The target is an HNH endonuclease signature motif containing protein from an unclassified Streptomyces, possibly a single domain of it: MTKGLPMWDDYDRRALERLMAKCVEDEAGCWVWKGSAPGGQNRRTGGAKRYGDISYRGRQVVVHRLAYTLMVDDIPEGLQLDHLCQNTLCVNPGHLEPVTASENIRRAVAARNGGAHG

The starting design is a 90-residue minibinder: MKEMEELFEEFERMERELDELNRKGIFFTDEEERKFRNKLNERGWKIVEFSRKYTSKEALKLIDKLMDDYFILNRKFREYRRRKRRRRKQ

Predicted complex (target, then binder):
Amino acid sequence: MTKGLPMWDDYDRRALERLMAKCVEDEAGCWVWKGSAPGGQNRRTGGAKRYGDISYRGRQVVVHRLAYTLMVDDIPEGLQLDHLCQNTLCVNPGHLEPVTASENIRRAVAARNGGAHG
Amino acid sequence: MKEMEELFEEFERMERELDELNRKGIFFTDEEERKFRNKLNERGWKIVEFSRKYTSKEALKLIDKLMDDYFILNRKFREYRRRKRRRRKQ
């Protein structure tokens, strides 16, 4: 009996399918999540970034982090994913860059200083 | 139909590329590795687009097989990267 073929995780395959099926591509090439997107804890006021979440192996997880892990690779310990497209509901791995928290803050400050709206 | 056959052929070439690197004990350059990963990501999205475009039973079977190939390629690429890290550490 042959057992040389790799067994891949059927759960992760289905999770990827469910995740991608709930996205819609927009004109900027973003894969915009259309599923659940709570604003974190209910008690926080507006202004907090909104991320999508999805059920994965009995837990709620941040959807763009799951998408990156399923499609690209593990996220290095201590790094965050920066949305280069500035759409926090985007799950396109080509729009996500692993960065340190300090670098992410530096980018956010630079964008605010250069993007004053009247 | 024709688009799906082309994607199967691309996945087969990508798989042979990884298998050859393993057999010869060589590795991608950083740029080649990035291009390979980007190509794989873009091809995965194409499968989703096919599932929205085609609805026949025959097409759905091909799409399911494309998803299998895509996921296997991702696992092989992860294993490639793990081998690369281990060789550098001795």
């Amino acid at each position: 009996m042959t057992k040389g073929l790799p067994m891949w995780d059927d759960y992760d395959r289905r999770a990827l399918e469910r995740l991608m099926a709930k996205c819609v591509e927009d004109e900027a090439g973003c894969w915009v999540w259309k599923g659940s997107a709570p604003g974190g804890q209910n008690r926080r006021t507006g202004g907090a970034k909104r991320y999508g979440d999805i059920s994965y192996r009995g837990r709620q997880v941040v959807v763009h982090r799951l998408a990156y892990t399923l499609m690209v690779d593990d996220i290095p310990e201590g790094l965050q994913l920066d949305h280069l497209c500035q759409n926090t509901l985007c799950v396109n791995p080509g729009h996500l860059e692993p960065v340190t928290a300090s670098e992410n803050i530096r980018r956010a400050v630079a964008a605010r200083n250069g993007g004053a709206h009247g | 139909m024709k688009e799906m056959e082309e994607l199967f052929e691309e996945f087969e070439r990508m798989e042979r590329e990884l298998d050859e690197l393993n057999r010869k004990g060589i590795f991608f350059t950083d740029e080649e590795e990035r291009k390979f990963r980007n190509k794989l990501n873009e091809r995965g999205w194409k499968i989703v687009e096919f599932s929205r475009k085609y609805t026949s039973k025959e097409a759905l079977k091909l799409i399911d097989k494309l998803m299998d190939d895509y996921f296997i390629l991702n696992r092989k690429f992860r294993e490639y990267r793990r081998r690369k890290r281990r060789r550098r550490k001795q």

The target site combines helical residues (R13, L16, E17, M20, A21 and T69 to V72), strand residues (C23 to E25 and W31) and loop residues (L5, P6, W8, D73, D74, P93 and G94). In the starting binder, helix 2 lays W45 and V48 against target M20, while R37 and N41 meet target V72 and P93, respectively. Helix 3 sets Y70 against target L16, places F71 by target W8 and R13, and pairs D64 and D68 with that arginine. All structures and outcomes here are computed: each verdict comes from a predicted complex, not from a measurement.

## Variant 1: V48->A

V48->A leaves predicted affinity about where it is in the starting design. Valine at this helix 2 position rests against target M20, and the smaller alanine still reaches that methionine, which may explain the tolerance. Elsewhere, binder R75 loses its packing with target W8. The starting design remains the baseline.

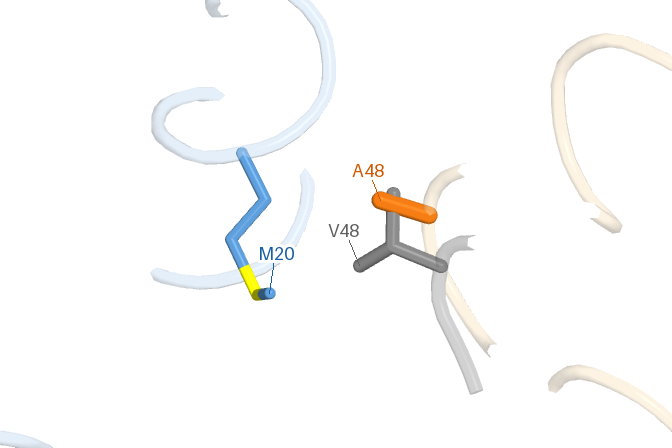
V48->A is shown beside target M20, with the old side chain in gray, the new one in orange and the target in blue. Dashes in these pictures mark polar contacts in a single prediction; the discussion ignores those that don't recur across predictions.

## Variant 2: F71->I

F71->I scores about level with the baseline and is not kept. On helix 3, the phenylalanine contacts target W8, D12 and R13. Isoleucine retains W8 and R13 in a shifted pose, suggesting that a branched aliphatic group can stand in for the aromatic ring.

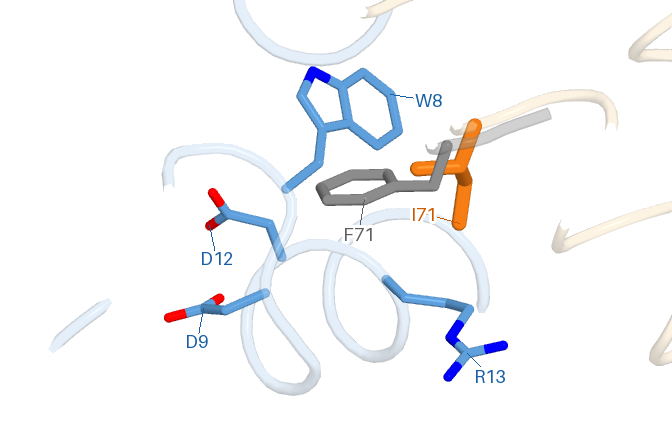
F71->I is shown with target W8, D9, D12 and R13.

## Variant 3: W45->F

With W45->F, the design is predicted to bind far more tightly. The helix 2 tryptophan lies against target M20, C23 and W31, and phenylalanine keeps these partners while adding target E25. The binder also repositions, so that its N41 packs against target M71 and its N74 hydrogen bonds to the backbone of the same residue. The smaller ring plausibly fits this largely nonpolar patch better and lets both helices settle. This variant becomes the baseline.

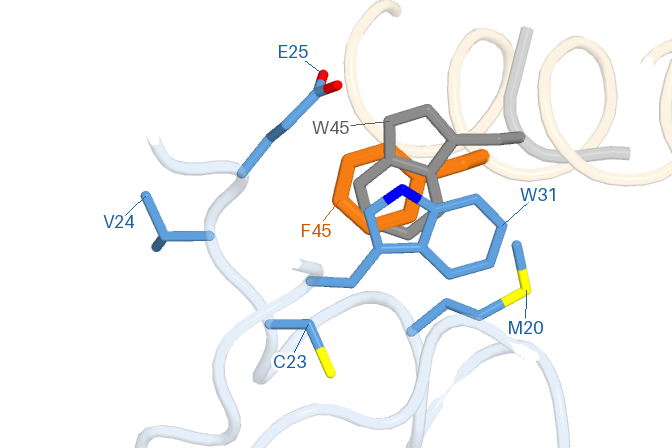
W45->F is shown among target M20, C23, V24, E25 and W31.

## Variant 4: F71->K

Predicted affinity decreases sharply with F71->K. In the current baseline, the phenylalanine lies against target R13 and L16, whereas the lysine variant cannot be placed reliably on the target. A likely reason is that lysine removes nonpolar surface and brings a positive charge close to the target arginine. The baseline keeps F71.

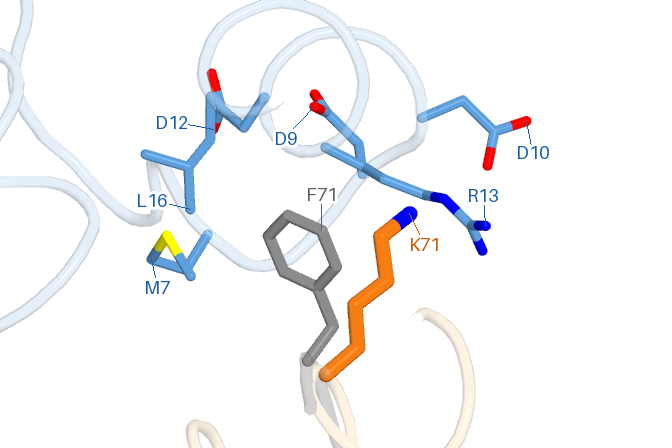
F71->K is overlaid on the earlier design's pose, near target residues including D12, R13 and L16.

## Variant 5: D64->G

D64->G makes the modelled interaction much weaker. This helix 3 aspartate holds target R13 through a salt bridge and a backbone hydrogen bond, although it sits near the like charge of target E17. Glycine only grazes R13. The binder moves, and its R37, N41 and R52 lose their respective contacts with target V72, M71 and the C23 backbone. The charge pair appears to help set the pose, though glycine may also destabilize the helix. The mutation is dropped.

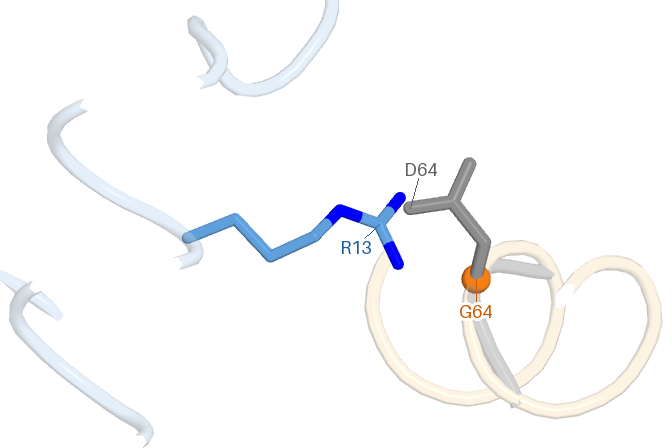
D64->G is shown with target R13, with the old binder superimposed on the new pose.

## Variant 6: R75->H

R75->H scores far below the baseline. Arginine on helix 3 leans against target W8, and histidine touches both W8 and target L5, so the contacts do not account for the decline. The length or positive charge of arginine may matter, and the baseline retains it.

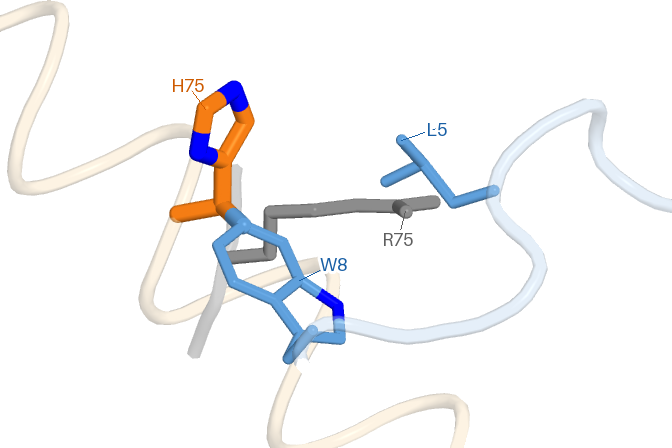
R75->H is shown next to target L5 and W8.

## Variant 7: I72->Y

I72->Y is predicted to strengthen binding. Isoleucine at this helix 3 position has no consistent contact with the target, and tyrosine only brushes target W8. So marginal a contact offers little explanation for the gain. Y72 joins F45 in the baseline.

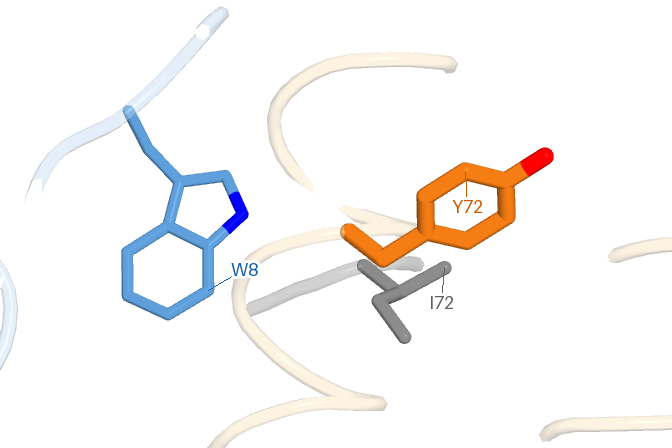
I72->Y is shown beside target W8.

## Variant 8: Y70->R

The Y70->R variant is predicted to bind far more weakly. The helix 3 tyrosine rests on target L16, and with arginine there is no dependable model of the complex. A flexible, charged side chain is probably a poor substitute for a ring against this leucine. The baseline is unchanged.

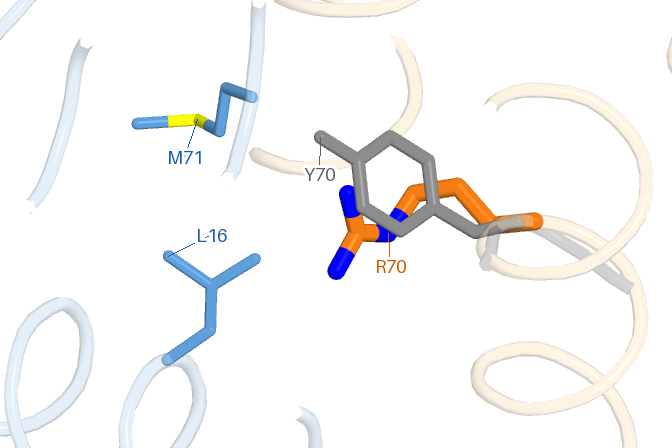
Y70->R is overlaid on the earlier design's pose, with target L16 and M71.

## Variant 9: Y70->H + F71->M

Y70->H + F71->M greatly decreases predicted affinity. In the baseline, these neighboring rings share target L16, and binder F71 also meets target W8 and R13. The double mutant has no well-defined binding position. Histidine is smaller and less hydrophobic than tyrosine, and methionine is more flexible than phenylalanine, so either or both could loosen this cluster. Neither is carried forward.

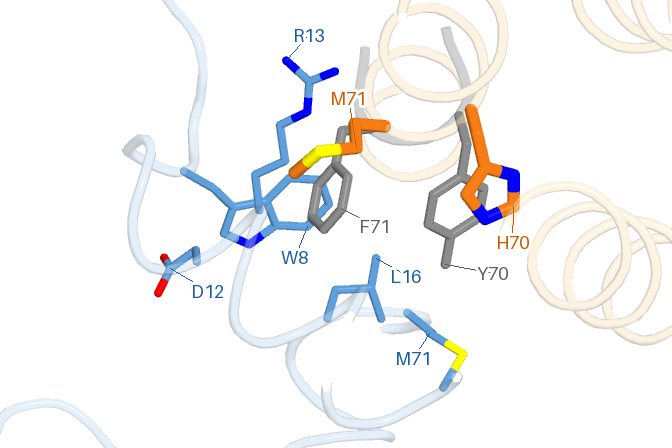
Y70->H + F71->M is shown with target W8, D12, R13, L16 and M71.

## Variant 10: F71->L

The modelled interaction gets stronger with F71->L. Phenylalanine contacts target W8, R13 and L16, while leucine keeps only W8 and R13, and binder R75 no longer packs against target W8. Added contact therefore does not explain the gain. Leucine may simply fit the space better while remaining large and nonpolar. Isoleucine is neutral in variant 2, which could reflect its different branching or the earlier baseline. L71 is carried forward.

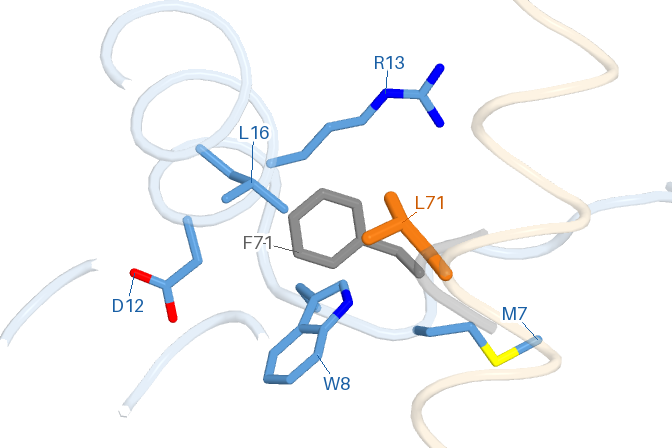
F71->L is shown among target M7, W8, D12, R13 and L16.

## Variant 11: N41->F

N41->F is predicted to weaken binding severely. The helix 2 asparagine both packs against target M71 and hydrogen bonds to its backbone. With phenylalanine, the placement of the binder becomes uncertain. The ring cannot supply that hydrogen bond and may be too bulky for so close an approach to the target main chain. N41 stays.

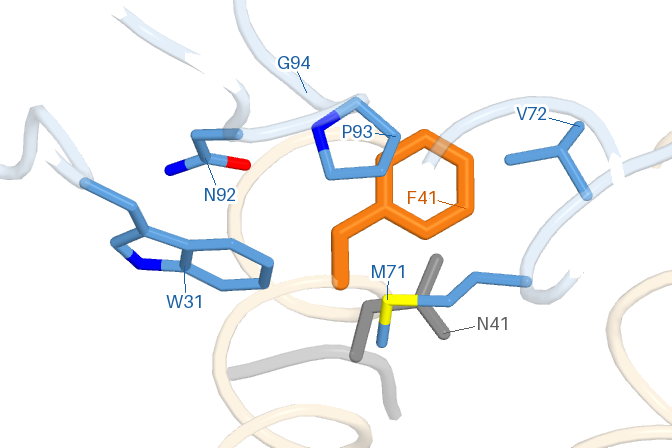
N41->F is shown with target W31, M71, V72, N92, P93 and G94.

## Variant 12: L71->A

L71->A scores far below the baseline and is discarded. Leucine sits against target W8 and R13, whereas alanine makes only glancing contact with target M7. Binder Y72 and N74 pick up packing with target L5 and M71, respectively, but binder R75 leaves target M7 and binder R82 loses its salt bridge to target D73. Together with the other substitutions at position 71, this suggests that a nonpolar side chain needs enough volume to fill the space.

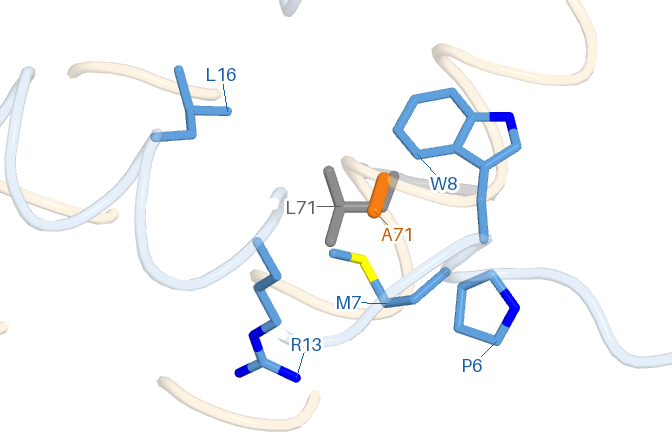
L71->A is shown with target P6, M7, W8, R13 and L16.

## Variant 13: Y72->H

Predicted affinity is essentially unchanged by Y72->H. Neither ring makes a persistent target contact in this background, although binder R75 loses its packing with target M7. The position appears peripheral, and whatever tyrosine offers over isoleucine, histidine may offer as well. The baseline keeps Y72.

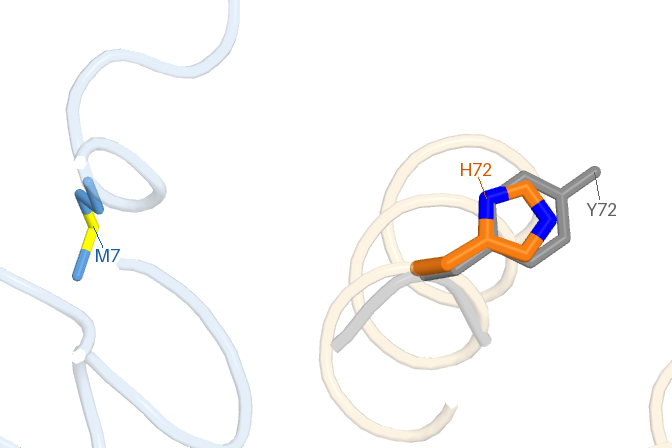
Y72->H is shown near target M7.

## Variant 14: N38->L + E42->S

With N38->L + E42->S, the modelled interaction gets much weaker. Both helix 2 residues lie at the rim, where N38 skims target G94 and E42 skims target W31. Leucine finds no stable partner, and serine only grazes target E25. The larger change is indirect: the pose shifts, binder R37 leaves target V72, and binder N41 loses its packing and hydrogen bond with target M71. These losses may underlie the decline, which cannot be assigned to either mutation alone. Both are dropped.

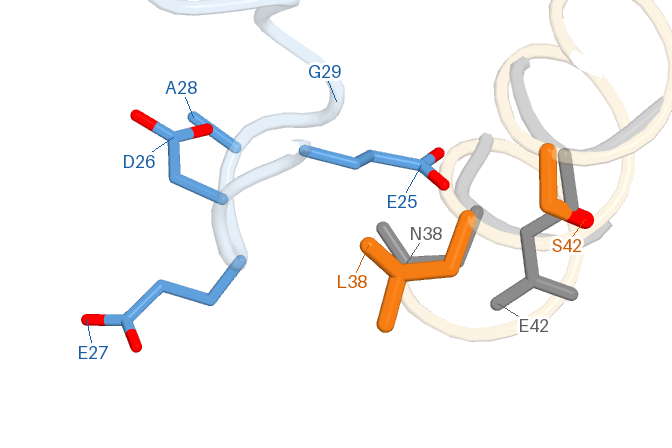
N38->L + E42->S is shown with target E25 to G29, with the old binder superimposed on the new pose.

## Variant 15: V48->W + D64->E

The V48->W + D64->E variant is predicted to bind much more weakly. In the baseline, binder V48 fits against target M20 and A21, and binder D64 makes its salt bridge and backbone hydrogen bond with target R13. The variant yields no trustworthy arrangement of the two chains. Tryptophan may overfill the valine's space, and glutamate keeps the charge but could misplace it. The two effects are not separated, and the baseline stands.

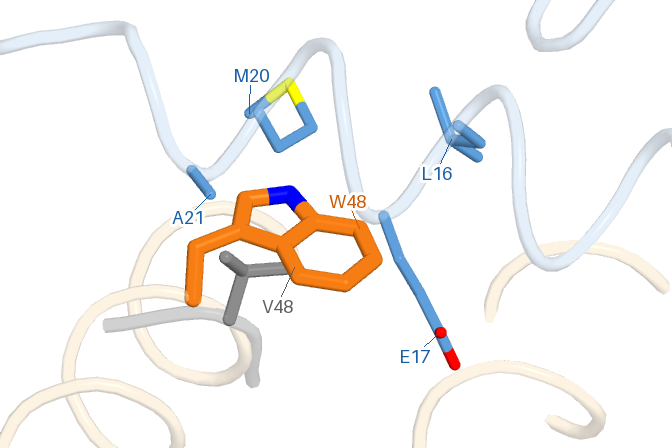
V48->W is shown with target L16, E17, M20 and A21.

## Variant 16: R78->V

R78->V brings a large decrease in predicted affinity. From helix 3, the arginine hydrogen bonds to the backbone of target T69, L70 and V72 and lies against target D73. Its positive tip is well suited to the carbonyl groups exposed at the end of a helix. Valine has neither the reach nor the donor groups, which probably explains why this variant does not dock convincingly. R78 is retained.

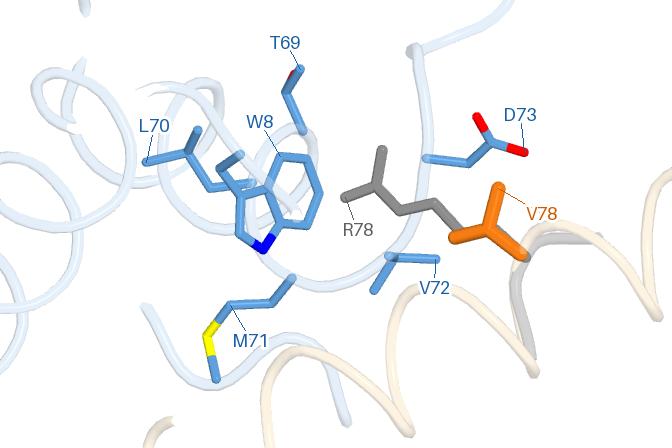
R78->V is overlaid on the earlier design's pose, with target W8 and T69 to D73.

## Variant 17: R37->L + E49->Q

R37->L + E49->Q scores above the baseline. On helix 2, leucine preserves the arginine's packing against target V72 but gives up its hydrogen bond to the backbone of target P93. Glutamine removes a negative charge near target E25 and forms a hydrogen bond to the backbone of target M20. Elsewhere, binder R78 loses its bond to target T69. Relief of repulsion and a more nonpolar partner for the valine are both plausible contributors, but neither mutation is tested alone. Both are kept.

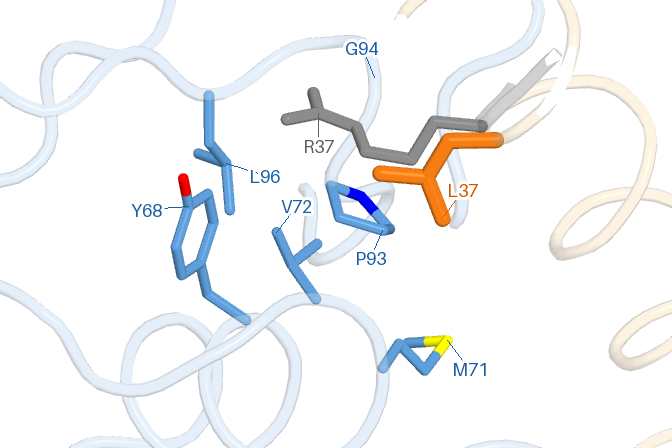
R37->L is shown with target Y68, M71, V72, P93, G94 and L96.

## The final design

The best design is variant 17, which carries R37->L + W45->F + E49->Q + F71->L + I72->Y. Its interface is modelled with confidence, and it is predicted to bind far more tightly than the starting design.

Its sequence is: MKEMEELFEEFERMERELDELNRKGIFFTDEEERKFLNKLNERGFKIVQFSRKYTSKEALKLIDKLMDDYLYLNRKFREYRRRKRRRRKQ

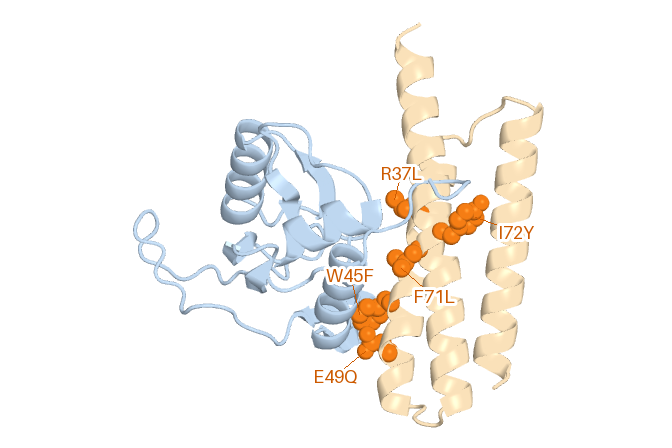
The whole final complex is shown with the target in pale blue, the binder in pale orange and the side chains that differ from the start as orange spheres.

The predictions favor nonpolar side chains of the appropriate size at two binder positions. At 45, phenylalanine is much preferred to tryptophan against target M20, C23 and W31. At 71, facing target W8 and R13, leucine does best, phenylalanine and isoleucine are workable, and alanine and lysine are strongly disfavored. Binder position 48 accepts valine or alanine against target M20. Tyrosine is the safer choice at 70, although its contact with target L16 is not evident in the final complex.

Around this core, the predictions favor polar groups that reach the target's backbone and charges: binder N41 at target M71, binder R78 at the helix end around target L70 and V72, and binder D64, accompanied by D68, at target R13. Binder R82 and R85 also pair with the acidic target loop at D73, though neither is varied. Arginine is preferred to histidine at binder position 75, and tyrosine or histidine serves at 72, for reasons the contacts leave open. Binder L37 and Q49 are favored as a pair, putting a nonpolar group on target V72 and a neutral amide in place of an acid near target E25.

The changes the predictions disfavor are positive charge at binder position 70 or 71, a bulky ring at 41, glycine at 64 and a short nonpolar residue at 78, along with the combinations Y70->H + F71->M, N38->L + E42->S and V48->W + D64->E.